# Mutating a minibinder against a DUF3013 family protein

The target is a DUF3013 family protein from Latilactobacillus.

Target sequence: MNKLKDTVTIMVEKNMLEFFEAELDDLQFSGDININWDKQSRAIELEFTLNVTKSQELAVEDQNGELNESDEISYEDAILFFDESKIDGFEYADNYLAVIPFSGRQGLNAQVGRGVFNYLQDLLDDGEDRLAAFVNDESDDETFILDWDDTVFQATVAQASDDLAKKYYTYPKY

Starting binder: ELEELIEELEENPENLEEALEEIEEAIEEAREEGLIVPVRIRPTVLVKLPDGSFEVRYDVFIVVDGEPYYLTLIEIIKVVEQ

The predicted pose of the binder on its target:
């Protein structure tokens, strides 16, 4: 079989960054999302910001007790994609909404990647509604934080096509 | 330099805006040098206070040369009466 080059060729035509960019373009999200690539640790962060306005005016109190006008309340969170051969990203799990391992240069499993963005769409839709309710006193909650439900996430991954389980988005060269 | 900033902010986090700017500048410089990963600044918890204002907690997580550093900075957002 003349397939000397085929293992990498079979994986996918896109690398991880191309995949993230395409998925972020398709994501229905009114806030901001940034991709931060740490080449030394071989880690990629997806940072996202939820913004909400309140019907009443807001002011931020500085260290001197002086009030400065503010237009909105922002909540930021992030997902860490890390190369499991370089770092143990699970050590940082408390600092991220979720931590997702990938397999070195082979990169991110495509089924996992599909699951991440399918679940992220639902999580952000719910999060925006919850944040708006929280800020506008339509919720009894005293705190707001996004919650990653790993059981729902894993079910979402499993619902993605079985063909994706054998494919990978390669880690980009740097 | 970055370790000095982190230590200073751990001890004296008095001006939130200035602290955030200094941290963001230090992070950018360290990333250009390849020294810190992973690093982020975020509001991780919003807290509704009894008087109707909001407490925004910024958890700053910085790894410098394999050593983790944590800072919590707090911002208060007040509702302005009309």
């Amino acid at each position: 079989m003349n397939k000397l080059k085929d293992t990498v060729t079979i994986m996918v035509e896109k690398n991880m960054l191309e995949f993230f960019e395409a998925e972020l373009d398709d994501l229905q999200f009114s806030g901001d999302i940034n991709i931060n690539w740490d080449k030394q640790s071989r880690a990629i962060e997806l940072e996202f910001t939820l913004n909400v306005t309140k019907s009443q005016e807001l002011a931020v109190e500085d260290q001197n007790g002086e009030l400065n006008e503010s237009d909105e309340i922002s909540y930021e969170d992030a997902i860490l994609f890390f190369d499991e051969s370089k770092i143990d990203g699970f050590e940082y799990a408390d600092n991220y909404l979720a931590v997702i391992p990938f397999s070195g240069r082979q990169g991110l499993n495509a089924q996992v990647g599909r699951g991440v963005f399918n679940y992220l769409q639902d999580l952000l839709d719910d999060g925006e509604d919850r944040l708006a309710a929280f800020v506008n006193d339509e919720s009894d909650d005293e705190t707001f934080i996004l919650d990653w439900d790993d059981t729902v996430f894993q079910a979402t991954v499993a619902q993605a096509s079985d063909d994706l389980a054998k494919k990978y988005y390669t880690y980009p060269k740097y | 330099e970055l370790e000095e900033l982190i230590e200073e902010l751990e001890e004296n986090p008095e001006n939130l805006e200035e602290a955030l700017e200094e941290i963001e500048e230090a992070i950018e410089e360290a990333r250009e040098e390849g020294l810190i990963v992973p690093v982020r600044i975020r509001p991780t918890v919003l807290v509704k206070l009894p008087d109707g204002s909001f407490e925004v907690r910024y958890d700053v997580f910085i790894v410098v040369d394999g050593e983790p550093y944590y800072l919590t900075l707090i911002e208060i957002i007040k509702v302005v009466e009309q």

All structures and outcomes here are computed predictions, not laboratory measurements.

## Design 1: E14G and P43A

In the binder's loops, E14 grazes target Q63, while P43 rests against target Y75 and E76. What happens with glycine and alanine in their places?

Result: Predicted affinity increases, and this becomes the working design. G14 makes no lasting contact and A43 only brushes target E76, so the contacts do not explain the gain. Removing proline may free the backbone, but either mutation could be responsible.

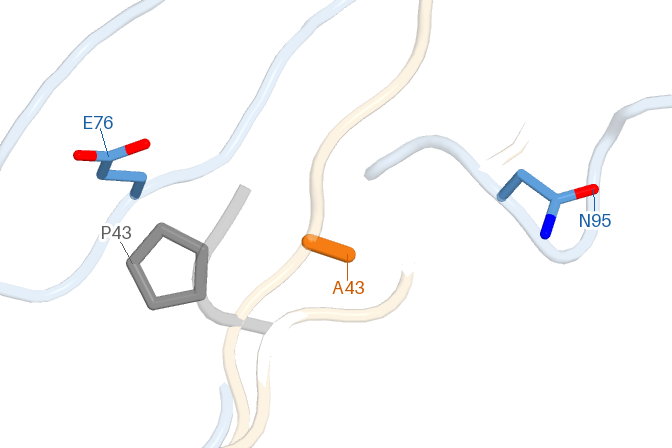
P43A near target E76 and N95, with the old binder overlaid on the new pose: old side chain gray, new one orange, target residues blue. Throughout, dashed lines are the polar contacts of just the one model drawn; the description keeps to bonds found in a majority of the models.

## Design 2: T44G and F61L

T44, in the binder's second strand, has a backbone hydrogen bond with target Y75. F61, in the third, lies against target Y92 and N95. How do smaller residues fare?

Result: Predicted affinity holds about level, and neither mutation is kept. L61 retains both partners, G44 only skims the target, and binder K78 stops packing against target E61. The mutations could be neutral or could offset each other.

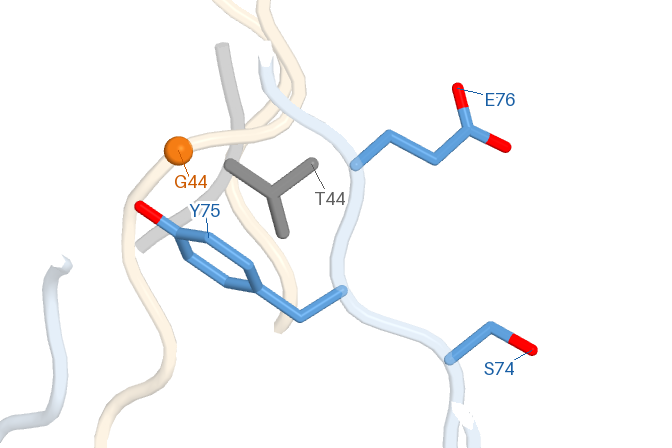
T44G beside target S74, Y75 and E76.

## Design 3: L46F and V56L

The binder's second-strand L46 nestles among target I73, Y75, F134 and F144, while third-strand V56 hardly reaches target S74. What does extra bulk do?

Result: Predicted affinity decreases, so the working design stands. F46 keeps the same neighbors and adds target L131, while L56 remains marginal. The ring may fit this hydrophobic patch less comfortably than leucine, though V56L could share the blame.

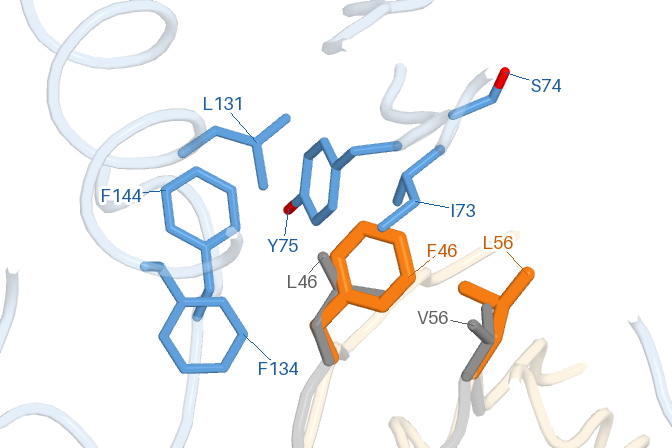
L46F and V56L with target I73, S74, Y75, L131, F134 and F144.

## Design 4: V63I and I76W

V63 on the binder's third strand touches target Y92, and I76 on the fourth skims target A59, V60 and E61. Do larger side chains make a difference?

Result: There is little change in predicted affinity, and both mutations are dropped. I63 still meets target Y92. W76 touches target Q63 and forms a backbone hydrogen bond with target E61, without evident net benefit.

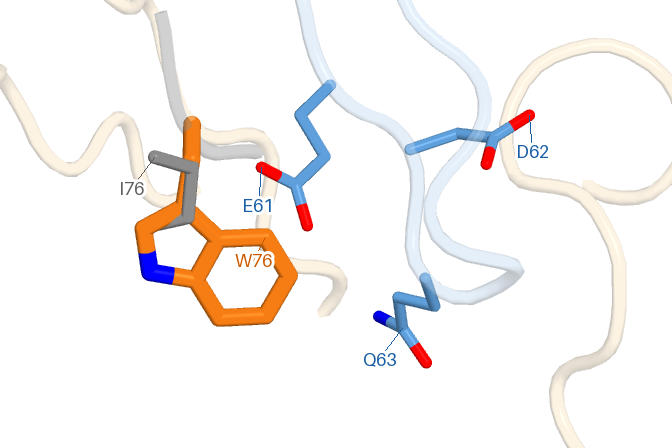
I76W near target E61, D62 and Q63.

## Design 5: F54Y and E75P

The binder's third-strand F54 sits among target K54, I73, F134 and V135, and fourth-strand E75 leans on target V60. What follows from a tyrosine and a proline?

Result: Predicted affinity decreases, and the pair is discarded. The binder can no longer be placed reliably, so its contacts are unknown. Tyrosine may push a hydroxyl into largely nonpolar surroundings, or proline, lacking a backbone NH, may disturb the strand.

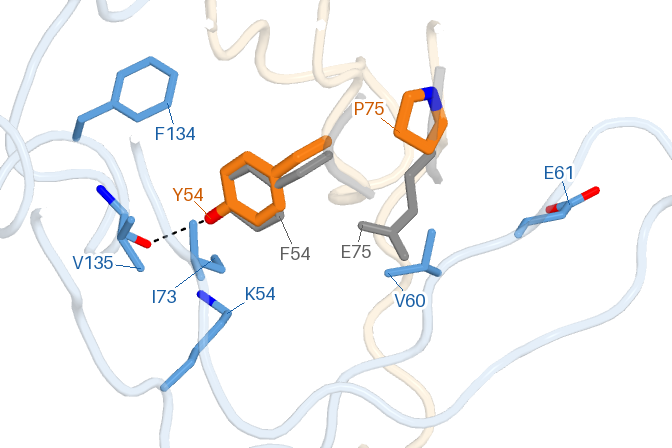
F54Y and E75P with target K54, V60, E61, I73, F134 and V135.

## Design 6: I77F and V80N

I77 on the binder's fourth strand contacts target L58 and I73. In the following loop, V80 lies along target E57, L58 and A59, pairing backbones with E57. How do an aromatic ring and a polar amide compare?

Result: The pair decreases predicted affinity and is left behind. F77 trades target L58 for V60. N80 keeps the backbone bond but loses target L58 and A59. Reduced hydrophobic cover around target L58 is a plausible cause.

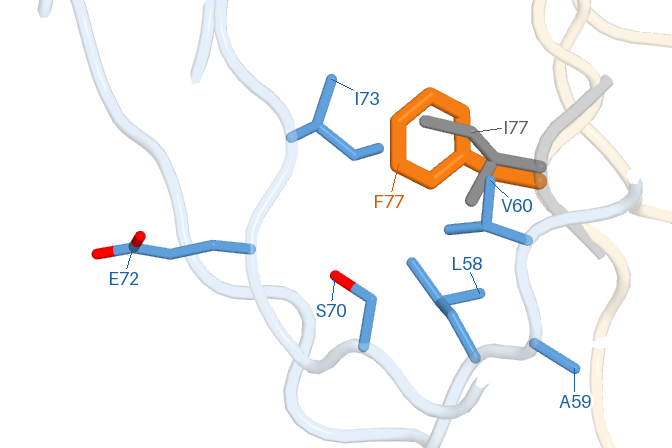
I77F with target L58, A59, V60 and I73 among its surroundings.

## Design 7: N15P, P38L, R40Y and R42H

On the binder's first strand, P38 grazes target D38 and R40 forms a salt bridge with target E47. In the loops, R42 touches target E76 and N15 has no regular partner. What if all four change?

Result: Predicted affinity increases, and all four enter the working design. P15 meets target Q63, and L38 reaches target I87 and Y92. Y40 gives up the salt bridge but hydrogen-bonds to target D77 and the N95 backbone, while lying against A78, N95 and Y96. H42 contacts target E47, E76, D77 and A78.

Tyrosine's ring and hydroxyl seem suited to this mixed aromatic and polar surface, although no mutation can be credited alone.

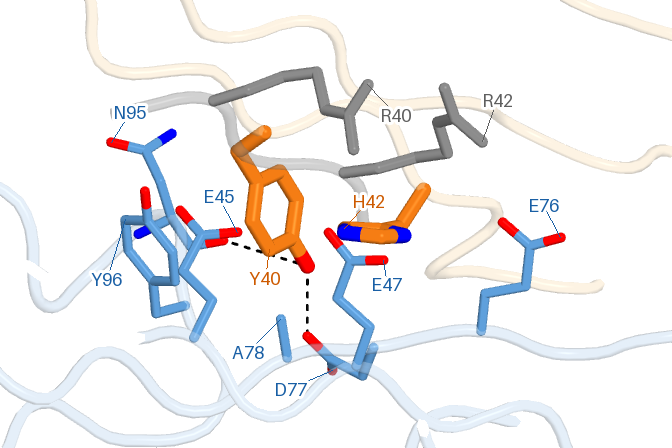
R40Y and R42H facing target E47, E76, D77, A78, N95 and Y96.

## Design 8: I36V and L46E

Binder loop residue I36 touches target S41, and L46 occupies the patch of target I73, Y75, F134 and F144. What comes of trimming one and charging the other?

Result: A decrease in predicted affinity leaves the working design unchanged. V36 keeps its contact, while E46 loses target I73. Placing a carboxylate among hydrophobic residues is the likelier cost.

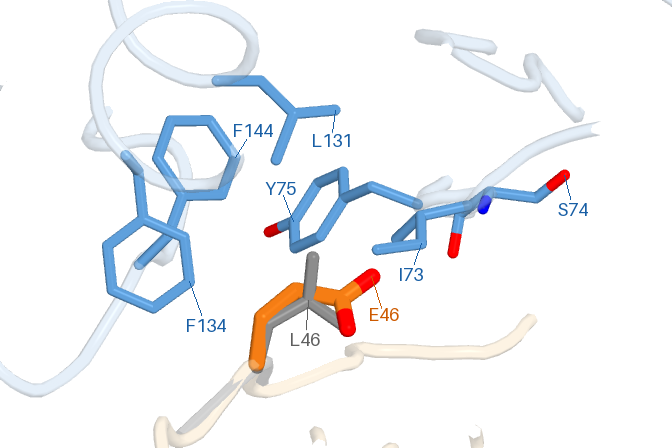
L46E amid target I73, Y75, L131, F134 and F144.

## Design 9: F61L

Binder F61 now contacts target Y92, N95 and Y96. What does leucine do here by itself?

Result: F61L increases predicted affinity and is carried forward. L61 keeps target Y92 and N95 but releases Y96. The same mutation brought no net gain in design 2, alongside T44G and before binder Y40 arrived. Perhaps a smaller side chain leaves more room for Y40, which also touches target N95 and Y96.

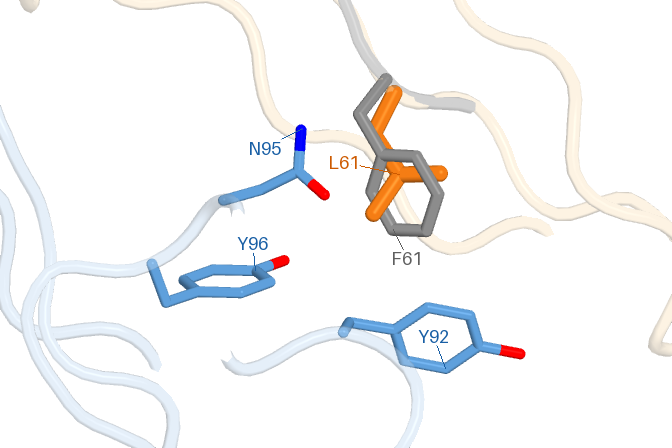
F61L beside target Y92, N95 and Y96.

## Design 10: G14I and P68M

Binder G14 has no stable target contact, and fourth-strand P68 only brushes target Y92. How does the binder respond to larger hydrophobic residues?

Result: Predicted affinity decreases, and neither is retained. I14 stays disengaged and M68 settles against target Y92, while binder L38 loses target L80. Glycine and proline both shape backbones, so replacing them may cost more than the new contact returns.

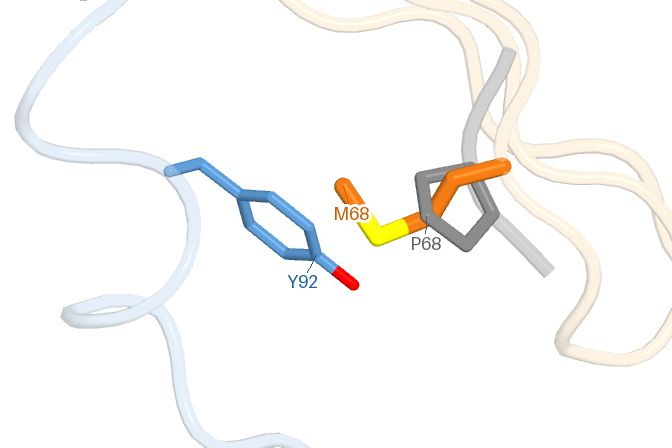
P68M next to target Y92.

## Design 11: K48V and V80F

K48, on the binder's second strand, forms a salt bridge with target D137 and hydrogen bonds with the backbones of target F134 and E142. Binder V80 rests on target E57 and A59. What do valine and phenylalanine bring?

Result: Predicted affinity decreases sharply, and the working design stays. V48 loses the salt bridge and the bond to target F134. F80 contacts target L58, A59 and L67, while binder L38 and H42 shed contacts elsewhere. Losing lysine's charged tip probably matters, though the bulky F80 may also shift the binder.

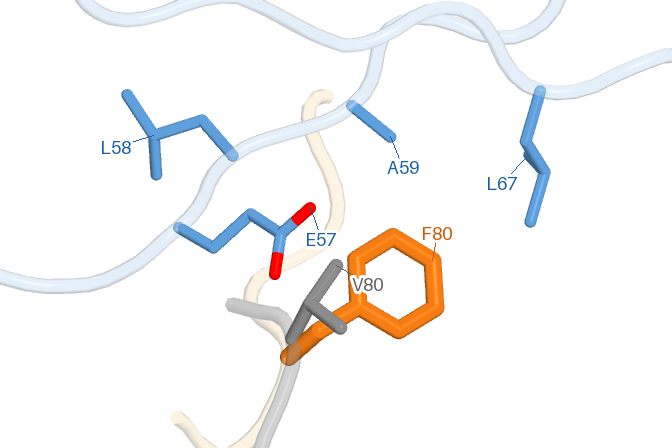
V80F with target E57, L58, A59 and L67.

## Design 12: L16V and V47T

L16, in the binder's second helix, makes no steady contact, and second-strand V47 skims target F134, E142 and T143. Does changing them matter?

Result: Predicted affinity is essentially unchanged, and the pair is set aside. Both new residues remain peripheral, which may explain the indifference, although binder I36 loses target S41.

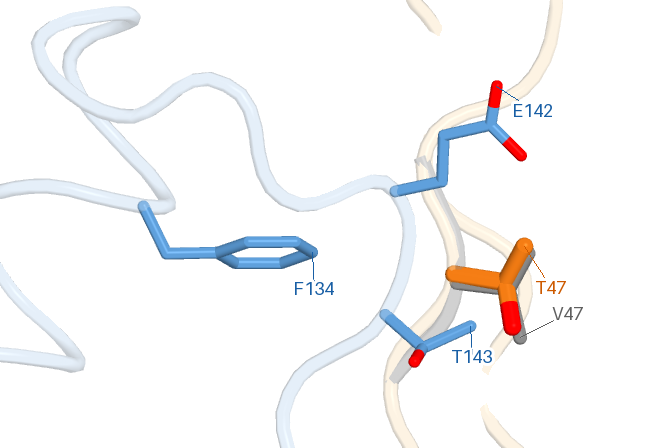
V47T near target F134, E142 and T143.

## Design 13: A43P and T44G

Binder A43 now pairs backbones with target E76. T44 has its backbone bond with target Y75 and touches target D77. What happens when proline returns with glycine beside it?

Result: There is a large decrease in predicted affinity, and both are rejected. P43 touches target E76 but no longer hydrogen-bonds to it, and binder G44 and H42 lack contact with target D77. Proline's inability to donate a backbone hydrogen bond is a likely cause, consistent with design 1.

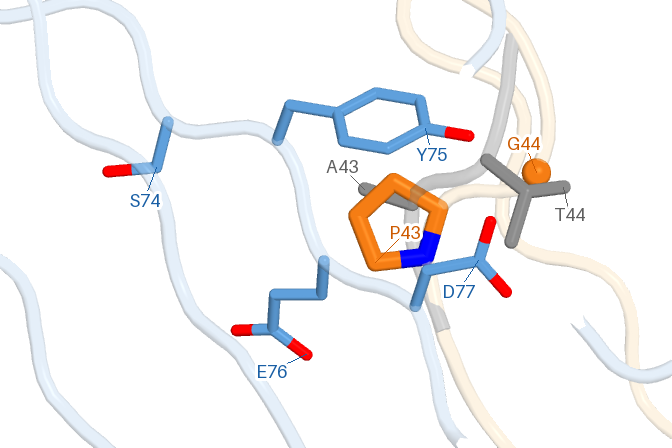
A43P and T44G along target S74, Y75, E76 and D77.

## Design 14: E1S and T44G

The binder's terminal E1 has no regular target partner, while T44 still engages target Y75 and D77. How does glycine fare when A43 stays and the terminus becomes serine?

Result: Predicted affinity increases, and both join the working design. G44 keeps the bond to target Y75 and loses D77, and S1 makes no steady contact, so the contacts leave the gain unexplained. The comparison does point toward proline as the trouble in design 13.

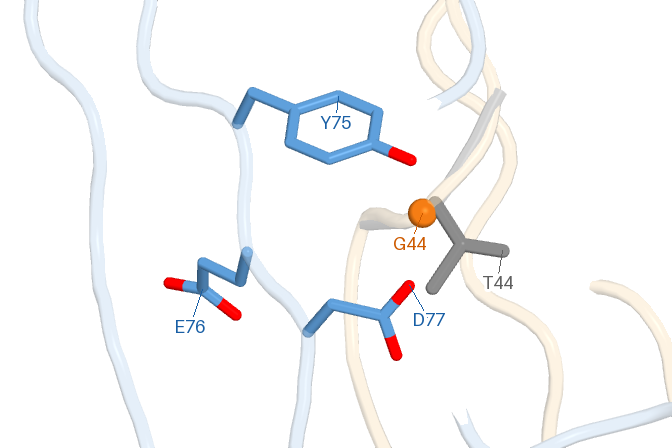
T44G alongside target Y75, E76 and D77.

## Design 15: V39S and I77L

The binder's first-strand V39 has a backbone hydrogen bond with target Y96, and I77 now rests only on target L58. What do serine and leucine change?

Result: Together they increase predicted affinity and are kept. S39 preserves the bond, and L77 spans target L58, V60 and I73. Binder D59 gains a backbone hydrogen bond with target N95, while binder L46 loses target I73. Leucine may fit this hydrophobic patch better than isoleucine or phenylalanine, though its effect is not isolated.

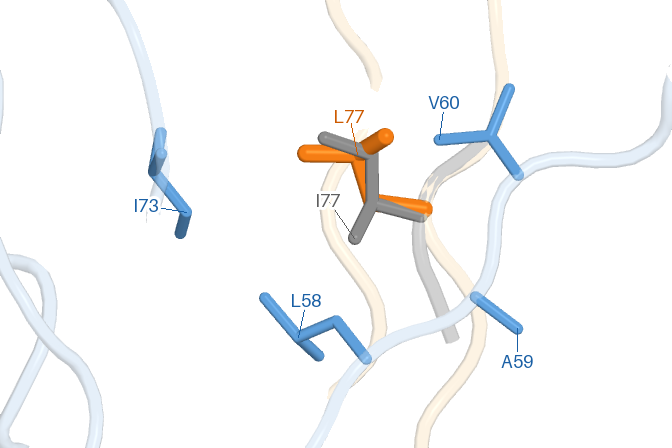
I77L with target L58, A59, V60 and I73.

## Design 16: V47T and V80I

Binder V47 remains at the interface's fringe, while V80 contacts target E57, L58, A59 and E69. What is the effect of two modest substitutions?

Result: Predicted affinity decreases, so neither is adopted. T47 stays peripheral and I80 loses target E69. Binder K48 gains a hydrogen bond to the target S139 backbone, but binder S39 and D59 lose theirs to the target. Since V47T was part of a neutral pair earlier, the larger I80 is the likelier cause.

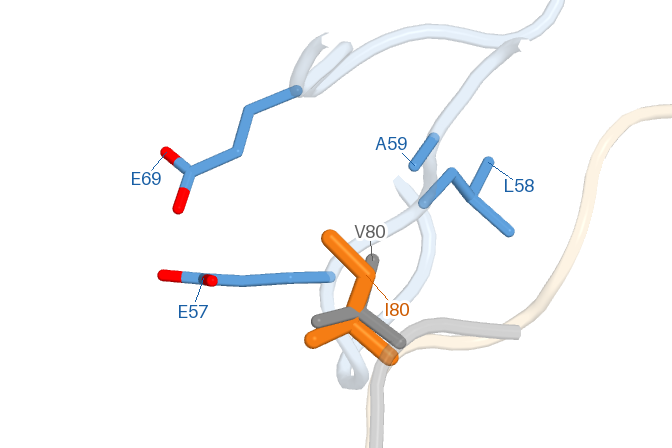
V80I beside target E57, L58, A59 and E69.

## The final design

Design 15 is the best overall, with a large increase in predicted affinity over the start. It carries E1S, E14G, N15P, P38L, V39S, R40Y, R42H, P43A, T44G, F61L and I77L.

Final binder: SLEELIEELEENPGPLEEALEEIEEAIEEAREEGLIVLSYIHAGVLVKLPDGSFEVRYDVLIVVDGEPYYLTLIEILKVVEQ

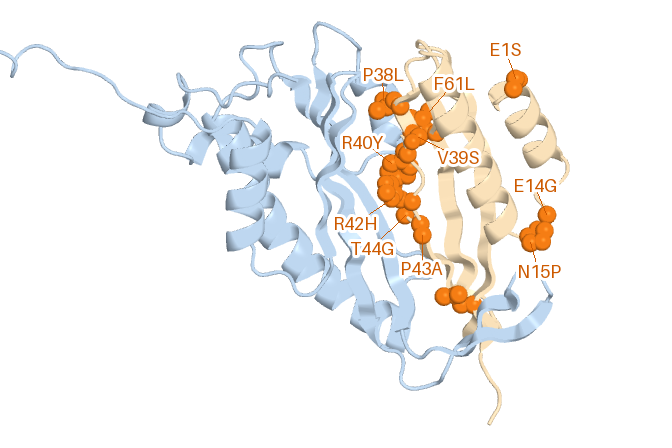
The final complex, with the target pale blue, the binder pale orange and side chains that differ from the start as orange spheres.

## What this target wants from a binder

The predictions favor hydrophobic side chains of well-matched size. Binder L46 and F54 cover the region around target F134, L77 spans target L58, V60 and I73, and V80 lies along target E57 to A59. Binder L38, L61 and V63 gather around target Y92. Among the gains, only that from L61 is isolated, and the other preferences are inferred from combined mutations.

They also favor specific polar partners: a lysine at binder position 48 for target D137, a tyrosine at 40 for target D77 and N95, and a histidine at 42 against the neighboring acidic residues. Small residues at binder positions 43 and 44 accommodate backbone bonds with target E76 and Y75.

The predictions disfavor designs with proline at binder position 43 or 75, a charge or ring at 46, valine at 48, tyrosine at 54, phenylalanine at 77, or a larger or polar residue at 80. Extra bulk often adds a contact here without increasing predicted affinity.